A minibinder against an NADPH-dependent FMN reductase-like protein

The surface this binder covers is mostly helical: an alanine-rich helix edged with charged side chains, the loop and strand that follow it, a second helix from later in the chain, and a stretch near the N-terminus. It belongs to an NADPH-dependent FMN reductase-like domain-containing protein from Actinomycetota. The binder has 67 residues and two helices. All structures and outcomes here are computed predictions, not laboratory measurements.

Target sequence: MYPFWPIWNAQGRSARFPSVKLVSITAGAAQPSSSRRLGDLLAQSTRAALADRGCSADVEHVELHTLAGDLATALTQRQVSDALGQAQEAVLSADGVIAVTPVYNGSYSGLFKLFFDALDPRALIGRPMLLGATGGSPRHSLMVEHAMLPLFSFLKADVSPLAVFAATADWVDTAELDFRIARAADAFALRMTQARPLKELPEAAVPSYDDLLHG

Starting binder: SPFNLTPDSSPEEIRDFYDYLIFMLERLLYKLFQADIAAGGKDKKIRALIRITQRLIAIAEKAKAAV

Computed backbone of the complex, before any changes:
């Protein structure tokens, strides 16, 4: 069996791909969480779309249920724990933010709102965002338009045009959901790359689709 | 060859290899997503390749983190 790395570019071991940072914020409280599952799928599809555009991406996942007490303390006592501070710093340093909430009472969850209430109100100005939501019924899909968009518009985020809502039934046969995820992630990746310099990756370092399938 | 990993390779060289591998697998994953869309989600081989590729990425990320 021949090793792969003789095909890897001849420019040296220190060659690095342009890299961006994604933060995936999910507000689901259930274990397992549909919001976390959707956030993971959005992040992975976004990473794949960025890689096709010559950018690698590191993803940091922030599960807000682990910060519930920290958020309450930050808002009532102005005391930011190390864990909450790290999540806030991840947003401040992110090139793109994926934010997913369950639908609770026709709106985003309380944990979702608490995180953004605890965040510097300027943290999202011009920051590319991809929005997602999960719920029991597809009739709640308008929650994104009625609650999430006004929130992030007020915060002046650069909200990507294709949000994803996943109803419970969408998880039974995911082909249609997967299509919406792929479209949304592709639009979001494009938006992210328009705010950064173009690809610096050597072309010869990247094997083709055919090379990987025939290998 | 500048990308020849040995037992004596530095942690940075090993992380660079995993970064390259992950990047290439993610490019493959994107093309598989496009093929899956074109097949209307009905090609079981494409969907299996997606899951295998996702698993390989997760394994490579875990291996990188352990360096």
């Amino acid at each position: 069996m021949y090793p792969f790395w003789p095909i890897w570019n001849a420019q040296g071991r220190s060659a690095r791909f342009p890299s961006v940072k994604l933060v995936s914020i999910t507000a689901g409280a259930a274990q397992p969480s549909s919001s976390r599952r959707l956030g993971d799928l959005l992040a992975q599809s976004t990473r794949a779309a960025l890689a096709d555009r010559g950018c690698s991406a590191d993803v940091e996942h922030v599960e807000l249920h682990t910060l519930a007490g920290d958020l309450a303390t930050a808002l009532t006592q102005r005391q930011v724990s190390d864990a909450l501070g790290q999540a806030q710093e991840a947003v401040l340093s992110a090139d793109g933010v994926i934010a997913v909430t369950p639908v609770y009472n026709g709106s985003y969850s309380g944990l979702f709102k608490l995180f953004f209430d605890a965040l510097d109100p300027r943290a999202l100005i011009g920051r590319p965002m991809l929005l997602g939501a999960t719920g029991g019924s597809p009739r709640h899909s308008l929650m994104v338009e009625h609650a999430m968009l006004p929130l992030f518009s007020f915060l002046k985020a650069d909200v990507s045009p294709l949000a994803v809502f996943a109803a419970t039934a969408d998880w039974v046969d995911t082909a249609e959901l997967d299509f919406r995820i792929a479209r949304a992630a592709d639009a979001f990746a494009l938006r992210m790359t328009q705010a950064r310099p173009l690809k610096e990756l050597p072309e010869a370092a990247v094997p083709s689709y055919d090379d990987l399938l025939h290998g | 060859s500048p990308f020849n990993l040995t037992p004596d390779s530095s942690p940075e060289e090993i992380r660079d290899f995993y970064d390259y591998l992950i990047f290439m697998l993610e490019r493959l994953l994107y093309k598989l997503f496009q093929a899956d869309i074109a097949a209307g989600g009905k090609d079981k081989k494409i969907r299996a390749l997606i899951r295998i590729t996702q698993r390989l990425i997760a394994i490579a990320e875990k291996a990188k983190a352990a360096v």

At each step, a script makes one or more swaps in the baseline, the best design so far, and the variant is compared with it.

Step 1. F23L ranks lower. Phe23, in the binder's first helix, lies against target Phe17, Ala51, Gly54, Cys55 and Ser56. With leucine, the complex cannot be placed reliably. A flat ring probably covers this patch of mostly small residues better than a branched side chain.

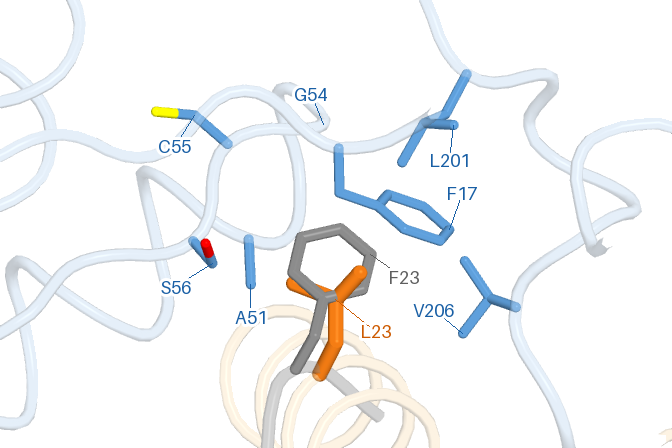
F23L near target Phe17, Ala51 and Cys55, with the old side chain gray, the new one orange and target residues blue. The close-ups each come from a single predicted structure, whose polar contacts are dashed; the description keeps to bonds found in a majority of the models.

Step 2. F3Q ranks about level, so the baseline stays. Phe3, in the binder's N-terminal loop, rests against target Trp8. Glutamine gives up that contact and the binder moves, suggesting that the aromatic pairing contributes little.

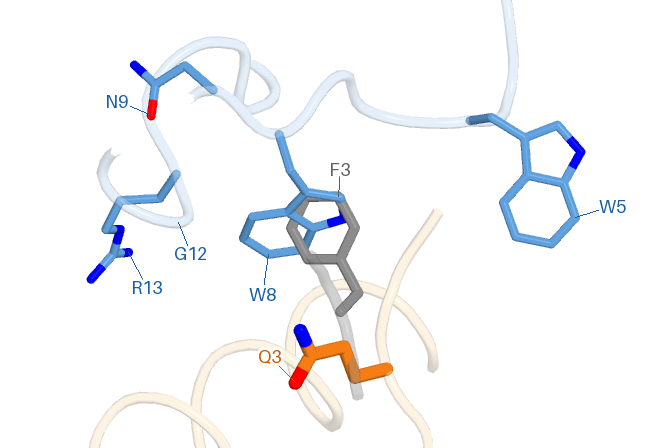
F3Q with target Trp5, Trp8 and Asn9.

Step 3. With E12P, the design ranks lower. Neither glutamate nor proline keeps a contact with the target from this first-helix position, although the binder repositions. Proline constrains the backbone, but the contacts do not explain the drop.

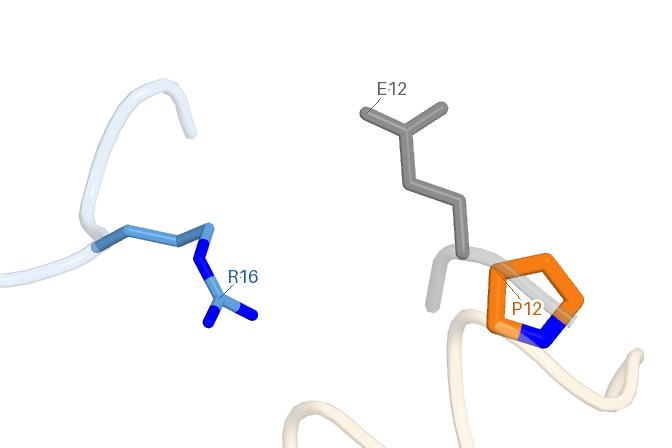
E12P with target Arg16.

Step 4. Y20F and L29K together rank far lower, and the binding mode becomes uncertain. In the baseline, binder Tyr20 meets target Trp8, and Leu29 lies on target Gln44 and Ala48. Burying a charge against alanine looks costly, but the lost tyrosine hydroxyl could also matter.

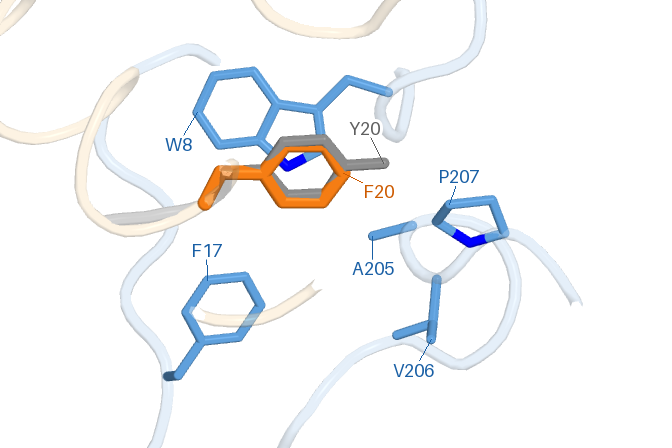
Y20F, laid onto the earlier pose, with target Trp8 and Phe17.

Step 5. F3N leaves the ranking essentially unchanged and is not kept. Like glutamine, asparagine lets go of target Trp8 as the binder adjusts. Both results suggest that this loop position can do without a ring.

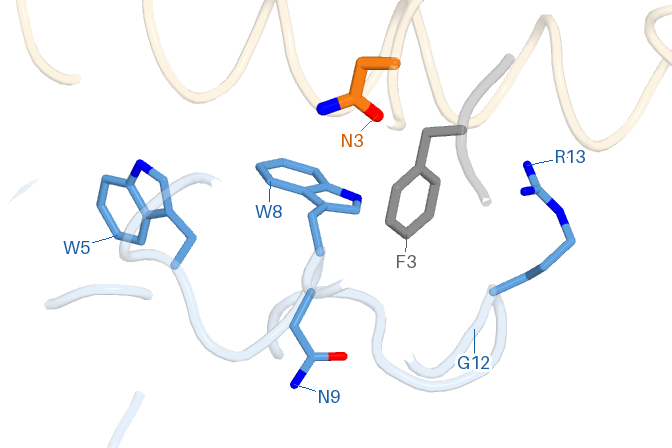
F3N with target Trp5, Trp8 and Asn9.

Step 6. D19Y ranks lower. Asp19, on the binder's first helix, forms a salt bridge with target Arg16, whereas the tyrosine variant has no dependable placement. Losing the charge or adding the bulk could be responsible.

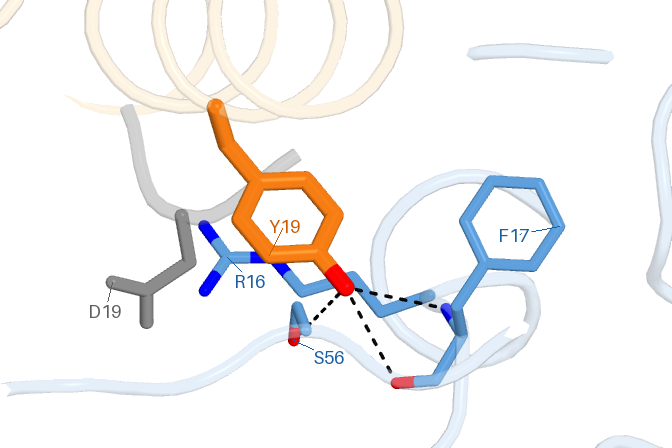
D19Y with target Arg16, Phe17 and Ser56.

Step 7. Pairing E12R with I37V ranks far lower and leaves the docking unresolved. Binder Glu12 has no lasting target contact, while Ile37 leans on target Phe179. The shorter valine may reach that ring poorly, though the charge reversal cannot be ruled out.

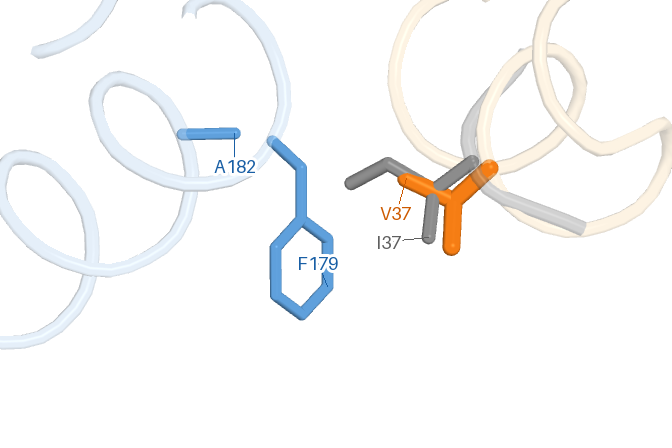
I37V, laid onto the earlier pose, with target Phe179 and Ala182.

Step 8. F17W, L29Y, G41I and E61Y rank far lower as a set. In the baseline, binder Phe17 stays off the target, Leu29 covers target Gln44 and Ala48, loop residue Gly41 grazes target Ala175, and Glu61 pairs with target Arg47. No trustworthy complex emerges. Every swap adds bulk and one removes a salt bridge, so no single cause stands out.

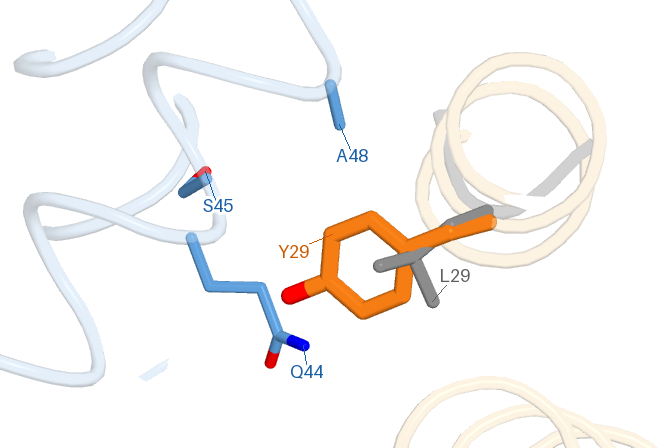
L29Y, laid onto the earlier pose, with target Gln44, Ser45 and Ala48.

Step 9. The combination N4G, R27K, L28T and K31R ranks lower, again with uncertain docking. Binder Arg27 lies against target Ala51 and Lys31 pairs with target Asp52, while Asn4 and Leu28 have no regular partners there. The charges are preserved, so side-chain shape or the binder's own stability may be the issue.

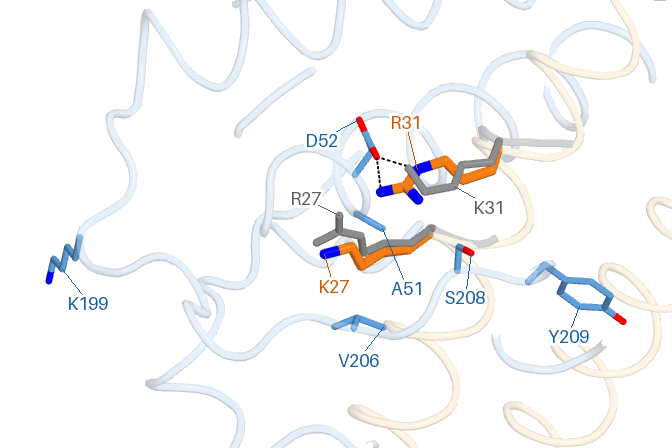
R27K and K31R with target Ala51, Asp52 and Tyr209.

Step 10. I37M ranks higher and becomes the baseline. Binder Ile37 touches target Phe179; methionine keeps that contact and extends to Ala182 as the binder resettles. A longer, flexible nonpolar side chain seems to follow this helix surface well.

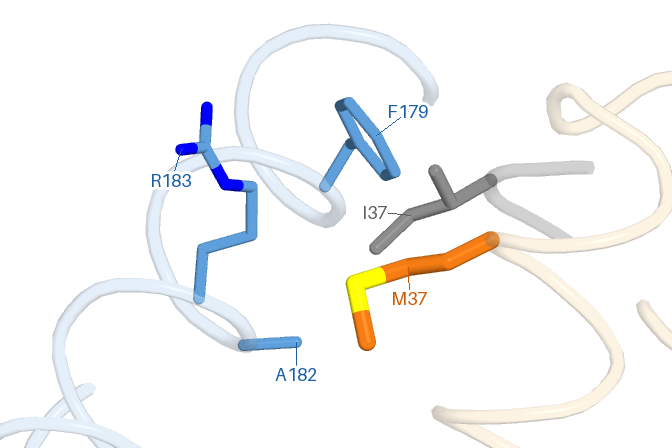
I37M with target Phe179, Ala182 and Arg183.

Step 11. F23L, now on the Met37 baseline, ranks far lower. Binder Phe23 here covers target Ala51, Gly54, Cys55 and Ser56, and leucine again yields no reliable placement. The same single swap falling on two backgrounds is good evidence that the ring matters.

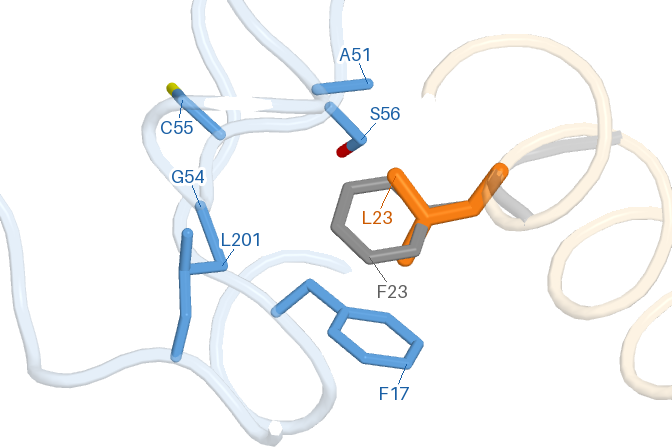
F23L, laid onto the earlier pose, with target Ala51, Gly54, Cys55 and Ser56.

Step 12. D16E with Q54R ranks far higher, and both are carried forward. Binder Asp16, which paired with target Arg16 at the start, has no persistent partner in this baseline; the longer glutamate reaches target Trp8 in a rearranged complex. On the binder's second helix, Arg54 lies against target Gln44 and hydrogen-bonds to it, as Gln54 did. Extra reach may help at either site, but the effects cannot be separated.

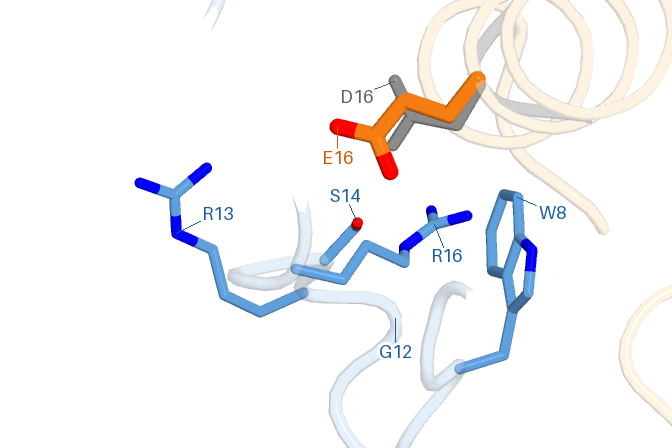
D16E, with the old binder laid onto the new pose, near target Trp8, Arg13 and Arg16.

Step 13. D19E, L29F, K31R and F33Y together rank far lower. Before the swaps, binder Asp19 brushes target Phe17, Leu29 sits on Gln44 and Ala48, Lys31 engages Asp52 and Tyr209, and Phe33 meets Ser45. Afterwards the binder has no clear seat. All the replacements are larger, so crowding is plausible.

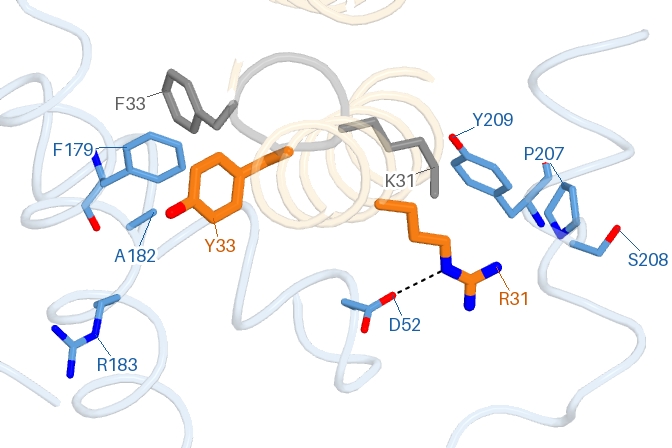
F33Y and K31R with target Asp52, Phe179, Ala182 and Tyr209.

Step 14. E26F ranks far lower. Binder Glu26 lies along target Arg47 and forms a salt bridge with it, whereas phenylalanine sits against target Leu41 and Gln44. The first helix slides: binder Phe23 leaves target Ala51, Gly54 and Cys55 for Arg47, Arg27 picks up target Ala48, and Tyr30 hydrogen-bonds to target Arg53. A polar link to target Arg47 may help hold the helix in register.

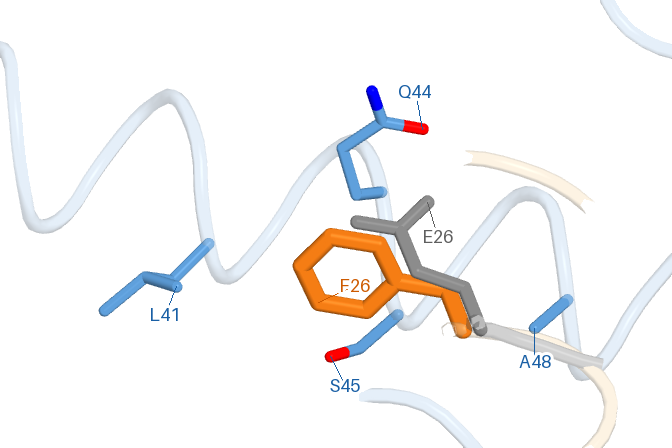
E26F, with the old binder laid onto the new pose, near target Leu41, Gln44 and Ala48.

Step 15. D19Q, Y20E, E26Q and F33V rank far lower. Binder position 19 loses its faint contact with target Phe17, and position 20 trades target Trp5 for Pro6 and Phe17. Gln26 stays beside target Arg47 without the salt bridge, while Val33 only skims target Ala182 where Phe33 met Ser45. The binder moves, and its Met37 loses target Arg183. Removing two rings and an ion pair may simply cost too much together.

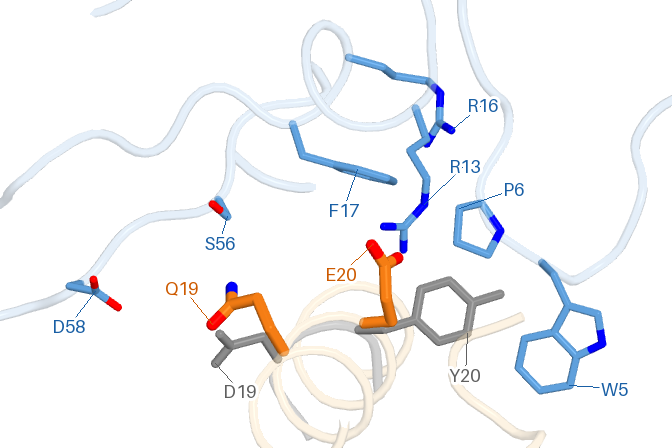
Y20E and D19Q with target Trp5, Pro6 and Phe17.

Step 16. P2F, E26Y, F33M and M37I rank higher together and form the new baseline. Binder Phe2 retains proline's contact with target Trp5. In the adjusted complex, Tyr26 spreads over target Gln44, Arg47 and Ala48, replacing the salt bridge to Arg47 with a hydrogen bond. Met33 keeps target Ser45 and adds Ala182, while the restored Ile37 holds Phe179 but gives up Ala182 and Arg183. Tyrosine may supply the polar link that phenylalanine lacked, and Met33 may take over part of Met37's role, but no swap is isolated.

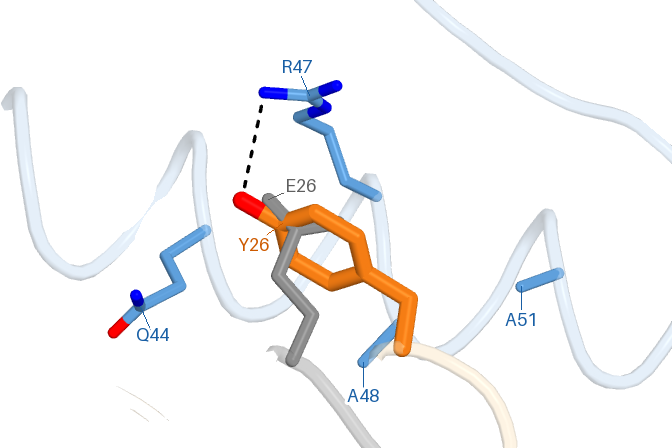
E26Y with target Gln44, Arg47, Ala48 and Ala51.

Step 17. I52V with T53A ranks about the same, and the baseline stands. Neither second-helix position engages the target before or after, which may be why trimming them matters little despite some movement of the binder.

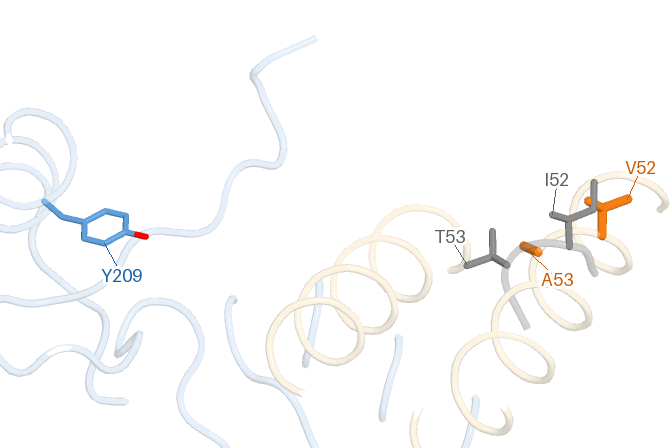
I52V and T53A with target Tyr209.

Step 18. Y30A with R47V ranks lower. Binder Tyr30 spans target Ala48, Ala49, Asp52 and Asp186, hydrogen-bonding to the last; alanine keeps only Ala48 and Asp52. Binder Arg47 hydrogen-bonds to target Thr174 and pairs with Asp178, but valine retains only its contact with Ala175. As the binder moves, its Gln34 bonds to target Asp186 and Ile37 gains Ala182 and Arg183, while its Tyr20 loses target Phe17 and Phe23 loses Gly54 and Cys55. The gains apparently fall short, and either swap could be the cause.

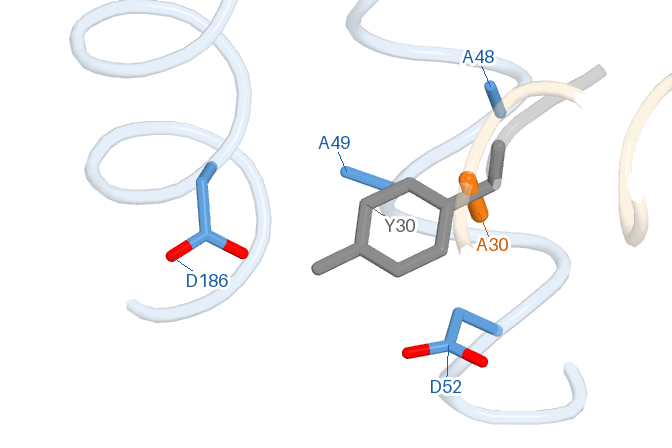
Y30A with target Ala48, Ala49, Asp52 and Asp186.

The best design overall comes from step 16. It carries P2F, D16E, E26Y, F33M and Q54R, ranks far higher than the start, and has a confidently predicted interface.

Final binder: SFFNLTPDSSPEEIREFYDYLIFMLYRLLYKLMQADIAAGGKDKKIRALIRITRRLIAIAEKAKAAV

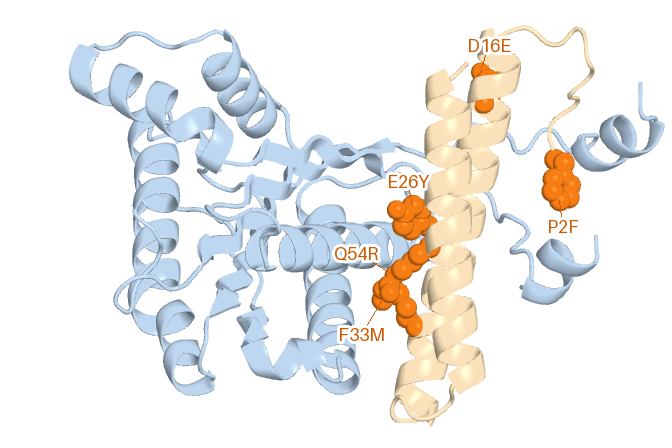
The final complex, with the target pale blue, the binder pale orange and side chains that differ from the start as orange spheres.

The predictions favor a binder whose first helix lays rings and nonpolar side chains across the target's small residues. The clearest preference is phenylalanine at binder position 23, over target Ala51 and Gly54 to Ser56. Position 26 appears to need a polar link to target Arg47, from glutamate or tyrosine. The best design also has Leu29 on target Ala48, Tyr30 reaching Asp186, Met33 on Ser45 and Ala182, and Ile37 on Phe179, where methionine also serves. On the second helix, binder Arg47 pairs with target Asp178, Arg54 hydrogen-bonds to Gln44, and Glu61 pairs with target Arg47. Most of these assignments rest on contacts and combined swaps, so they are tentative.

The predictions argue against leucine at binder position 23, phenylalanine at 26, tyrosine at 19 and proline at 12. Less directly, they disfavor charge or added bulk at 29, valine at 33 or 37, and shortening 30 and 47 together. Positions 3, 52 and 53 look tolerant of the swaps tried.